# Designing a nanobody against an Actinoplanes anti-sigma factor antagonist

Target, the anti-sigma factor antagonist: MLPAPLWSAQVAAHDHTHTVTITGELDLHGADALRLLLIAELDTGDLSTVIADLADVTFLDSAALGALIRAYQHADDTGRQFLVRNPSRPVQRILEITGVNDILNPPADIKE

Starting nanobody, numbered sequentially along its chain: EVQLVESGGGLVQAGGSLRLSCVASGIDLEDALMAWYRQPPGNERDWVATIHDDFKFSADSVKGRFTVSRDNAKNTLYLQMNSLEPEDTATYYCWDLDNKIWGQGTLVTVSS

A model of the two together, with the target as the first chain:
Amino acid sequence: MLPAPLWSAQVAAHDHTHTVTITGELDLHGADALRLLLIAELDTGDLSTVIADLADVTFLDSAALGALIRAYQHADDTGRQFLVRNPSRPVQRILEITGVNDILNPPADIKE
Amino acid sequence: EVQLVESGGGLVQAGGSLRLSCVASGIDLEDALMAWYRQPPGNERDWVATIHDDFKFSADSVKGRFTVSRDNAKNTLYLQMNSLEPEDTATYYCWDLDNKIWGQGTLVTVSS
């Protein structure tokens, strides 16, 4: 029996936004896979925005945060948008203490 | 064991420049998410800048004046501080996310 992965992701597309809902613990072991998944979503044709929904993420280390940062950089380089949303309290503290909250988790759009 | 040692602080006149160093041991800075913080006299620590891989991000109060960088061969993090103002007077700390380790700090005093 193979061990269960510590994290999972589901992608839902709505218009030009793909939401990647992530569940579990994100660390060094999952960081490369997460980065590749997010970049692949950002490279989808008619897409303008990828959102990483972190509501069910229970742990995040520097490697996993690095994956999110690389997705941000890729989106910025290609004229797309990458955001994180709904961080749990522990993850929110990491985003704040590292100074990246304002670029990864900017205030939600007010009614378009 | 993980250690961070800051140096390079001192007394400088307004408009001057300093470069701070943070030498790390026990971790490999190439893969780390590192930050600089500062603690003005009588105040709480404030985030200054973050570096991970080739990503760099700075607080608005120092943007354009301070630049974070690292030298992987020397396992050393730097903060180049230009156009210093008296309000930049603080003890400067480097910080490592994964180990949650602070250095001892280096005092910067900017005189008018």

All structures and outcomes here were computed rather than measured, by comparing predicted complexes.

## 1. Phe55Tyr and Leu97Ile

Phe55Tyr with Leu97Ile was expected to weaken binding. In the starting nanobody, Phe55 in CDR2 lay against the target's Ile69 and Gln73, and Leu97 in CDR3 against its Ser62, Ile94 and Thr98. The variant could not be placed reliably, so neither the added hydroxyl nor the shifted branch could be singled out. The starting design was kept.

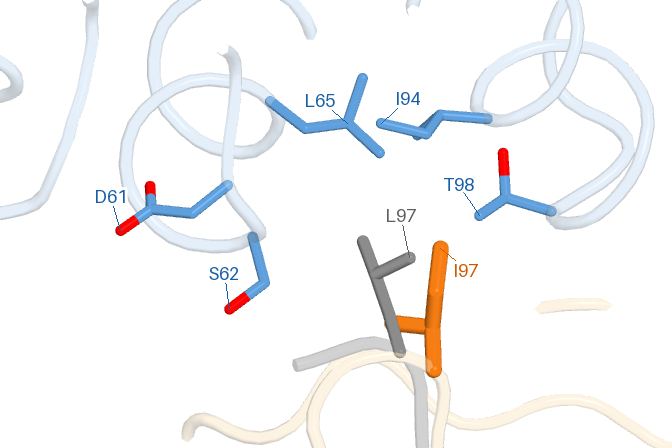
Leu97Ile near the target's Ser62, Leu65, Ile94 and Thr98, with the old side chain gray, the new one orange and target residues blue. Only one of the repeated predictions is pictured each time, with dashes for its possible hydrogen bonds; only those that persist from model to model count as bonds in the text.

## 2. Leu33Arg and His52Phe

According to the structural model, Leu33Arg with His52Phe greatly decreased binding. Leu33 in CDR1 had touched the target's Ser62, Leu65 and Thr98, and His52 in CDR2 its Gly66. No dependable complex emerged, perhaps because arginine brought a charge to an uncharged patch.

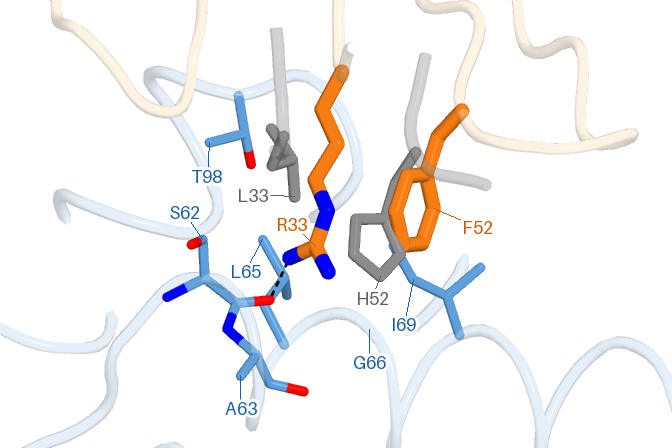
Leu33Arg and His52Phe near the target's Ser62, Leu65, Gly66 and Thr98.

## 3. Asp53Glu and Phe57Asn

Asp53Glu with Phe57Asn, both in CDR2, seemed to enhance predicted affinity. Glu53 kept the salt bridge to the target's Arg70. Position 57 exchanged nonpolar contact with the target's Ile103 for a hydrogen bond to the backbone of Gly99, in a target loop.

Elsewhere, the nanobody's Asp54 gained a hydrogen bond to the target's Gln73, while its framework Trp47 lost one to the Thr98 backbone. Both mutations were carried forward in the new best design so far.

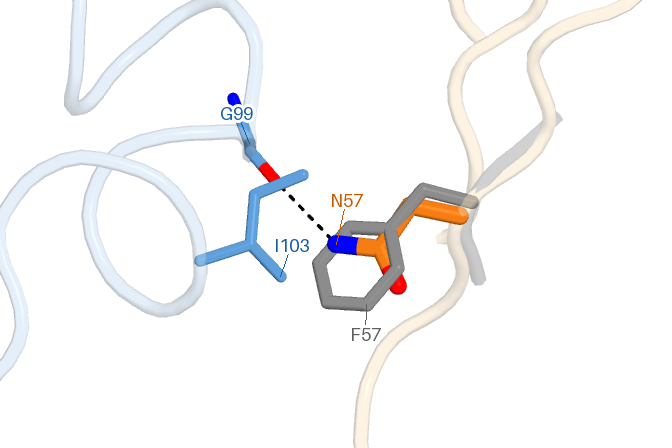
Phe57Asn near the target's Gly99 and Ile103.

## 4. His52Phe, Asp54Ser, Phe55Tyr and Asn57Leu

Under His52Phe, Asp54Ser, Phe55Tyr and Asn57Leu, predicted binding was severely impaired. Ser54 lost the aspartate's salt bridge to the target's Arg70 and hydrogen bond to Gln73. Tyr55 no longer reached the target's Val100 and Ile103; Leu57 did, but its side chain could not hydrogen-bond to Gly99.

Phe52 settled against the target's Gly66, and the nanobody's Trp47 regained its hydrogen bond, but the polar losses apparently outweighed these gains.

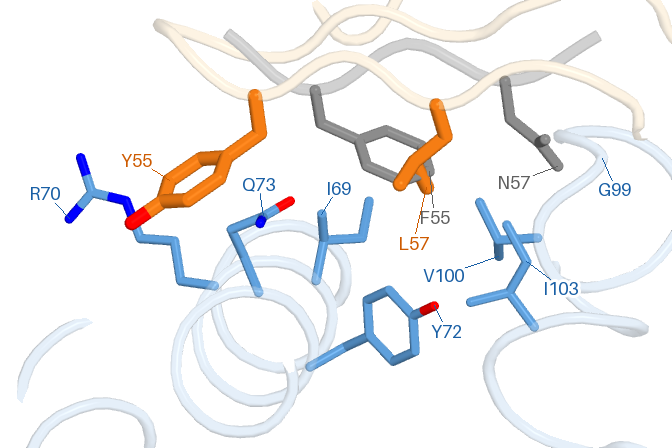
Phe55Tyr and Asn57Leu near the target's Ile69, Gln73, Gly99, Val100 and Ile103.

## 5. Asn57Asp and Trp95Leu

The nanobody carrying Asn57Asp and Trp95Leu was predicted to bind far less well than the best design so far, and its position was uncertain. Aspartate lacks the amide donor with which Asn57 may have bonded to the target's Gly99 backbone. Leucine offers less surface than Trp95 in CDR3, which had covered the target's Ile97 and Thr98. Either change could have contributed.

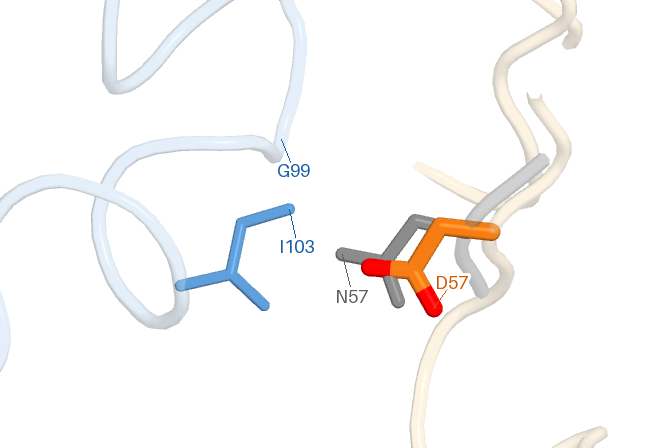
Asn57Asp near the target's Gly99 and Ile103.

## 6. Leu33Glu and Phe55Leu

The pair Leu33Glu and Phe55Leu ranked far below the best design so far in predicted binding, with no trustworthy arrangement of the two chains. Glutamate put a charge where Leu33 had met the target's Leu65 and Thr98, probably at a cost in shedding water. Leucine also replaced the ring that had spanned the target's Ile69, Gln73, Val100 and Ile103.

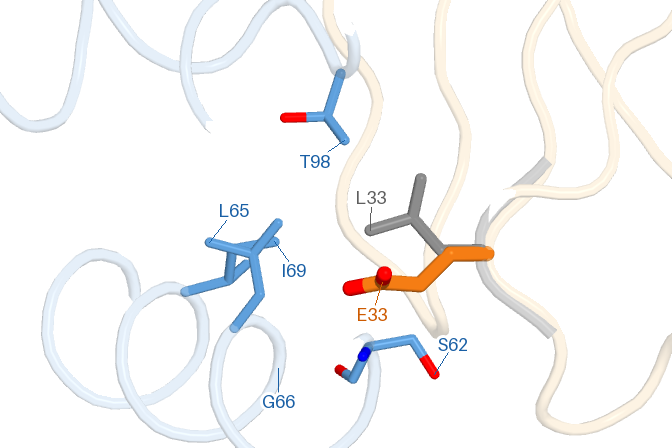
Leu33Glu, laid onto the earlier design's pose, near the target's Ser62, Leu65 and Thr98.

## 7. Thr50Leu and Phe55His

Thr50Leu with Phe55His was expected to weaken binding sharply. The hydroxyl-bearing Thr50 in CDR2 had hydrogen-bonded to the backbone of the target's Thr98, which a leucine side chain cannot do. Histidine offered a smaller, more polar ring to the largely hydrophobic patch beneath Phe55. Both explanations remained tentative, since the model found no reliable fit.

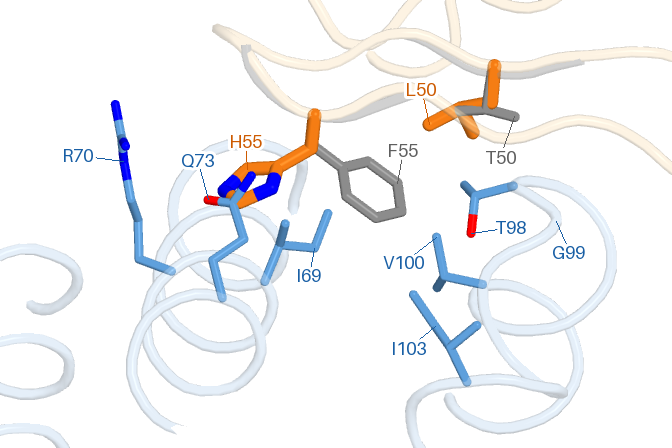
Phe55His and Thr50Leu, laid onto the earlier design's pose, near the target's Ile69, Thr98, Val100 and Ile103.

## 8. Leu33Met and His52Thr

In the structural model, Leu33Met with His52Thr decreased binding by a wide margin and left the complex ill-defined. His52 had only grazed the target's Ser62, Gly66 and Ile69, and methionine preserved the nonpolar character of Leu33. The earlier contacts did not explain so large a drop.

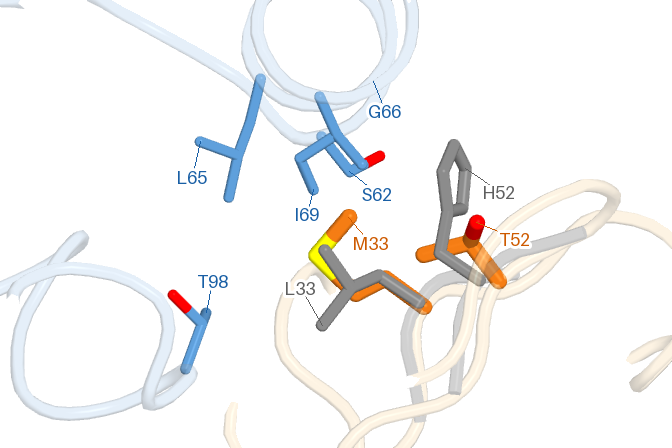
Leu33Met and His52Thr near the target's Leu65, Gly66, Ile69 and Thr98.

## 9. Asp28Thr, Leu33Ile, His52Phe and Asp98Glu

Together, Asp28Thr, Leu33Ile, His52Phe and Asp98Glu appeared to raise predicted affinity. Phe52 lay across the target's Gly66, Ile69 and Arg70, plausibly because glycine leaves room on a helix for a flat ring. The nanobody's Phe55 also reached the target's Tyr72.

Ile33 kept the target's Leu65 but lost Thr98. Glu98 in CDR3 kept a hydrogen bond to the target's Ser62, though not the one to its backbone. Position 28 in CDR1 made no lasting contact before or after, and the nanobody's Asp54 lost its bonds to Arg70 and Gln73.

All four mutations entered the best design so far. His52Phe had also appeared in two much poorer variants, so its companions evidently mattered.

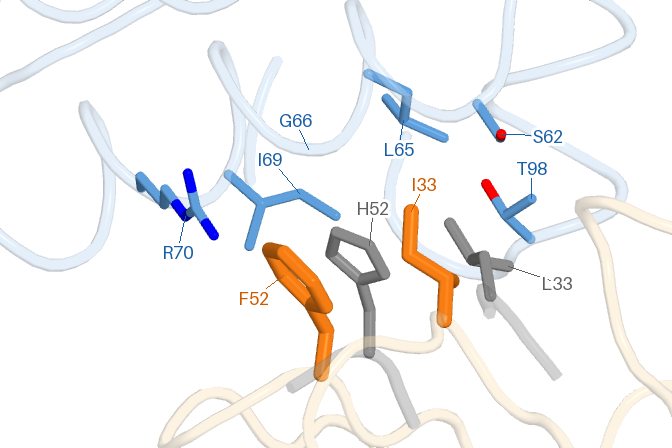
Leu33Ile and His52Phe near the target's Leu65, Gly66, Ile69 and Arg70.

## 10. Phe52Leu and Asp54Trp

With Phe52Leu and Asp54Trp, modelled binding was impaired. Leu52 touched the same target residues as the ring had, Gly66, Ile69 and Arg70, and Trp54 rested against the target's Gln73, which aspartate had only brushed. These contacts did not account for the decline, although leucine may have covered the helix less closely.

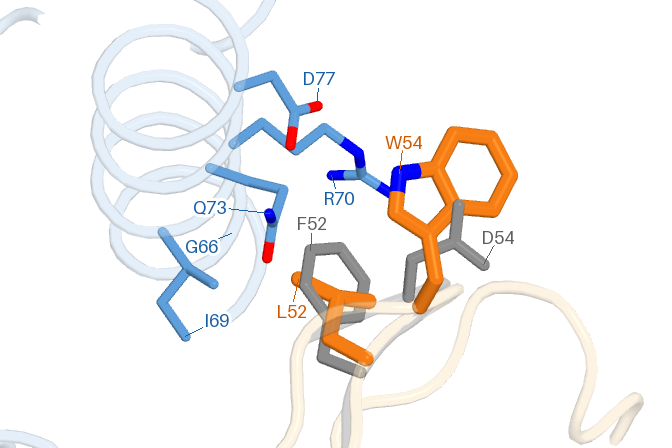
Phe52Leu and Asp54Trp near the target's Gly66, Ile69, Arg70 and Gln73.

## 11. Ile33Leu, Glu53Tyr, Phe55Val and Glu98Gln

The variant bearing Ile33Leu, Glu53Tyr, Phe55Val and Glu98Gln fell far short of the best design so far in predicted binding. Tyr53 still touched the target's Arg70, but the salt bridge was gone. Val55 retained only the target's Ile69, losing Tyr72, Val100 and Ile103. Gln98 lost the hydrogen bond to the target's Ser62, and Leu33 moved from Leu65 to Thr98. The drop probably reflected several of these losses together.

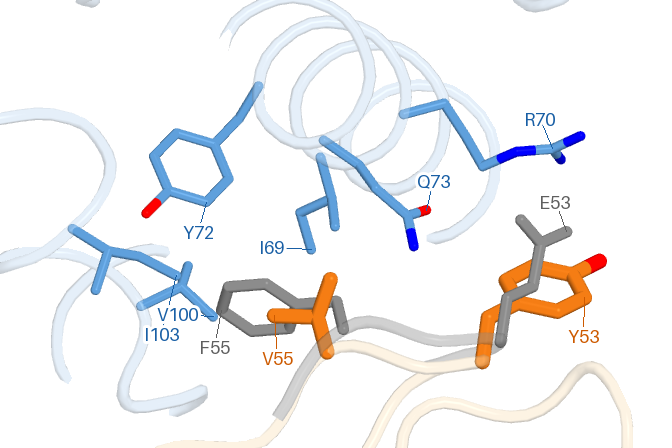
Phe55Val and Glu53Tyr near the target's Ile69, Arg70, Tyr72, Val100 and Ile103.

## 12. Trp95Leu and Leu97Ala

Trp95Leu with Leu97Ala placed lower than the best design so far for computed binding. Leu95 kept the target's Ile97 but lost its Thr98, while Ala97 lost the target's Ser62 and scarcely reached Thr98. The nanobody's Trp47 also left Thr98, although its Ile33 gained contact there. Shrinking both CDR3 side chains likely left this surface poorly covered.

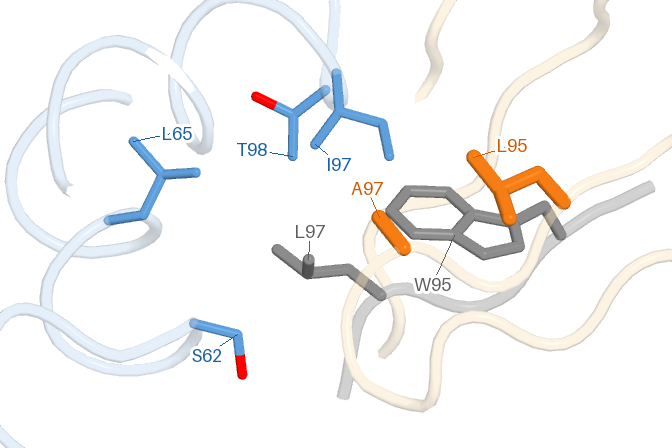
Leu97Ala and Trp95Leu near the target's Ser62, Leu65, Ile97 and Thr98.

## 13. Asn57Leu and Trp95Val

Asn57Leu with Trp95Val was expected to weaken binding greatly, and no convincing complex was found. The mutations removed the amide that had bonded to the target's Gly99 and the large ring over its Ile97 and Thr98. As in variant 5, both positions changed at once, so their effects could not be separated.

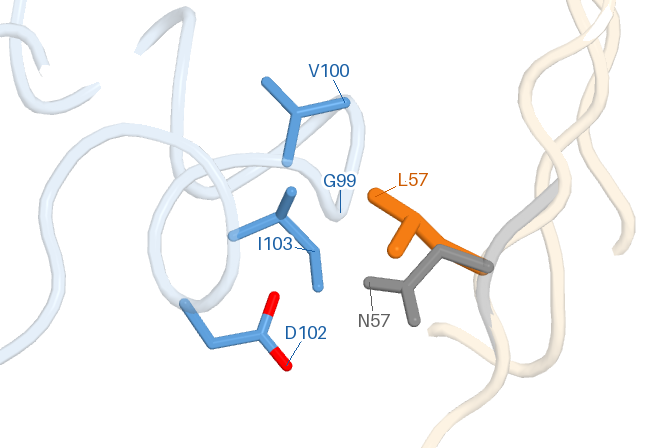
Asn57Leu, laid onto the earlier design's pose, near the target's Gly99, Asp102 and Ile103.

## 14. Phe55Ile and Asn57Tyr

By the model's account, Phe55Ile with Asn57Tyr greatly decreased binding. Ile55 kept the target's Ile69 but traded Tyr72, Val100 and Ile103 for the polar Arg70 and Gln73. Tyr57 still touched the target's Ile103 but made no hydrogen bond to Gly99. The nanobody's Trp47 regained its bond to the Thr98 backbone, which, as in variant 4, was apparently not enough.

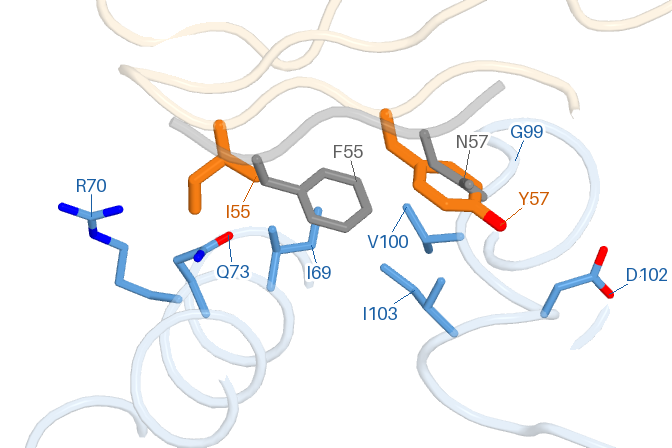
Phe55Ile and Asn57Tyr near the target's Ile69, Arg70, Gln73, Gly99 and Ile103.

## 15. Thr50Gln, Phe52Tyr, Asp54Tyr and Phe55Leu

The CDR2 mutations Thr50Gln, Phe52Tyr, Asp54Tyr and Phe55Leu seemed to diminish predicted affinity drastically. They altered the residue bonded to the target's Thr98 backbone, both rings flanking its Ile69, and a peripheral position near its Gln73. The variant could not be positioned with confidence, leaving the cause unresolved.

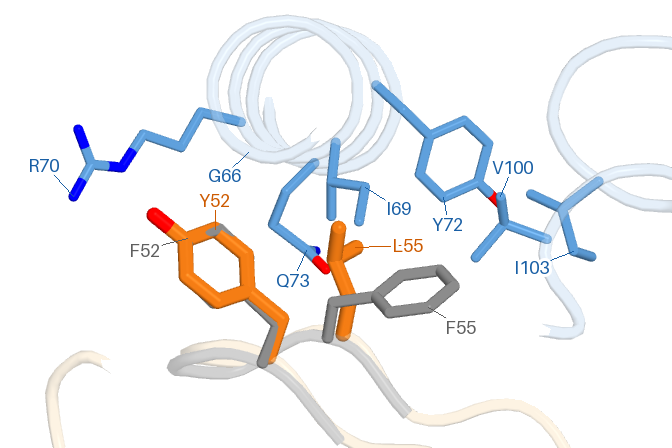
Phe55Leu and Phe52Tyr, laid onto the earlier design's pose, near the target's Gly66, Ile69, Tyr72 and Val100.

## 16. Asp54Thr and Leu97Phe

Under Asp54Thr and Leu97Phe, predicted binding improved. Leu97 had touched the target's Ser62 and Thr98; the larger Phe97 kept both and added the hydrophobic Leu65 and Ile94, although the nanobody's Trp47 lost contact with Thr98. Thr54, like the aspartate, only skimmed the target's Gln73.

Fuller packing by the ring was the likelier explanation, though it was not tested alone. Both mutations joined the best design so far.

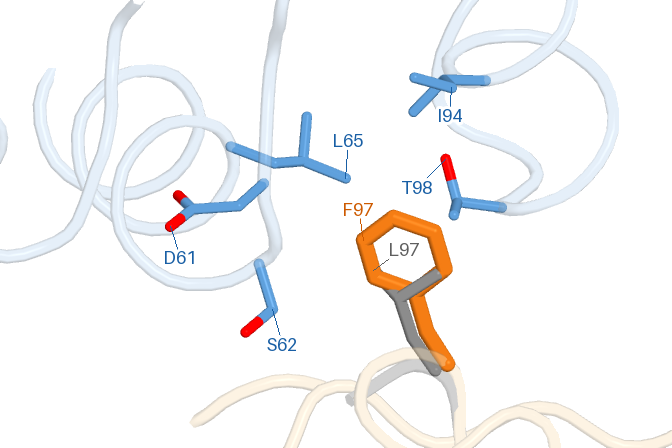
Leu97Phe near the target's Ser62, Leu65, Ile94 and Thr98.

## 17. Phe52His and Phe55Leu

The nanobody with Phe52His and Phe55Leu was predicted to bind less well than the best design so far. His52 kept the target's Gly66 and Ile69 but lost Arg70. Leu55 kept Ile69 and Tyr72 while exchanging the target's Val100 for Ile103. The smaller side chains may have covered the helices less fully, and neither was retained.

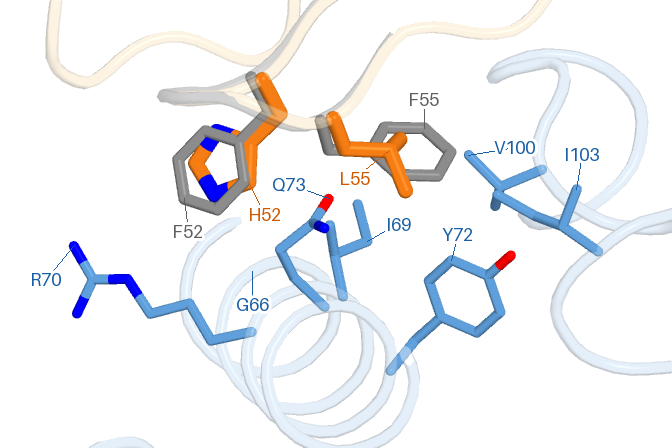
Phe55Leu and Phe52His near the target's Gly66, Ile69, Arg70, Tyr72 and Val100.

## What the predictions favored

Variant 16 was the best overall, with a confidently modelled interface and far better predicted binding than the start. It carried Asp28Thr, Leu33Ile, His52Phe, Asp53Glu, Asp54Thr, Phe57Asn, Leu97Phe and Asp98Glu.

Final nanobody: EVQLVESGGGLVQAGGSLRLSCVASGITLEDAIMAWYRQPPGNERDWVATIFETFKNSADSVKGRFTVSRDNAKNTLYLQMNSLEPEDTATYYCWDFENKIWGQGTLVTVSS

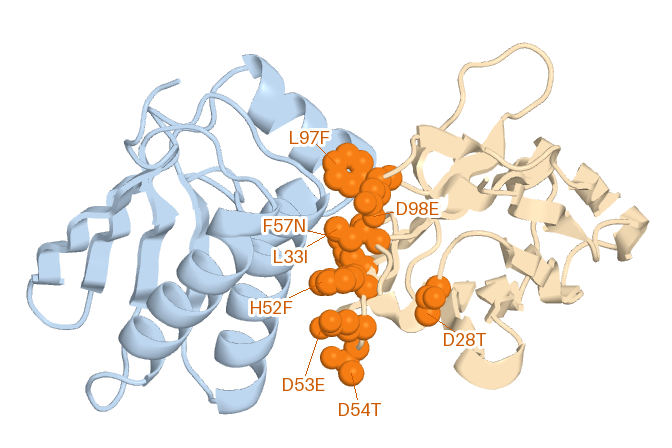
The whole final complex, with the target pale blue, the nanobody pale orange and the side chains that differ from the start as orange spheres.

Because mutations always came in groups, the preferences at single positions were inferences. The predictions favored aromatic side chains over the target's helices: Phe52 on Gly66, Ile69 and Arg70; Phe55 on Ile69, Tyr72 and Val100; Trp95 on Ile97 and Thr98; and Phe97 on Ser62, Leu65, Ile94 and Thr98. A branched, nonpolar Ile33 suited the target's Leu65.

They also favored well-placed polar groups. An acid at nanobody position 53 paired with the target's Arg70, and Asn57 hydrogen-bonded to its Gly99 backbone and Asp102. The nanobody's Thr50 and framework Tyr37 bonded to the backbone of the target's Thr98 and Ile97, respectively. Acidic residues at nanobody position 98 stayed against the target's Ser62, while positions 28 and 54 made little contact in the end.

The changes to avoid, on these predictions, were a charge at nanobody position 33, smaller side chains at 95 or 97, loss of the acid at 53, and replacement of Thr50, Asn57 or Phe55, where even tyrosine appeared only in poorer variants.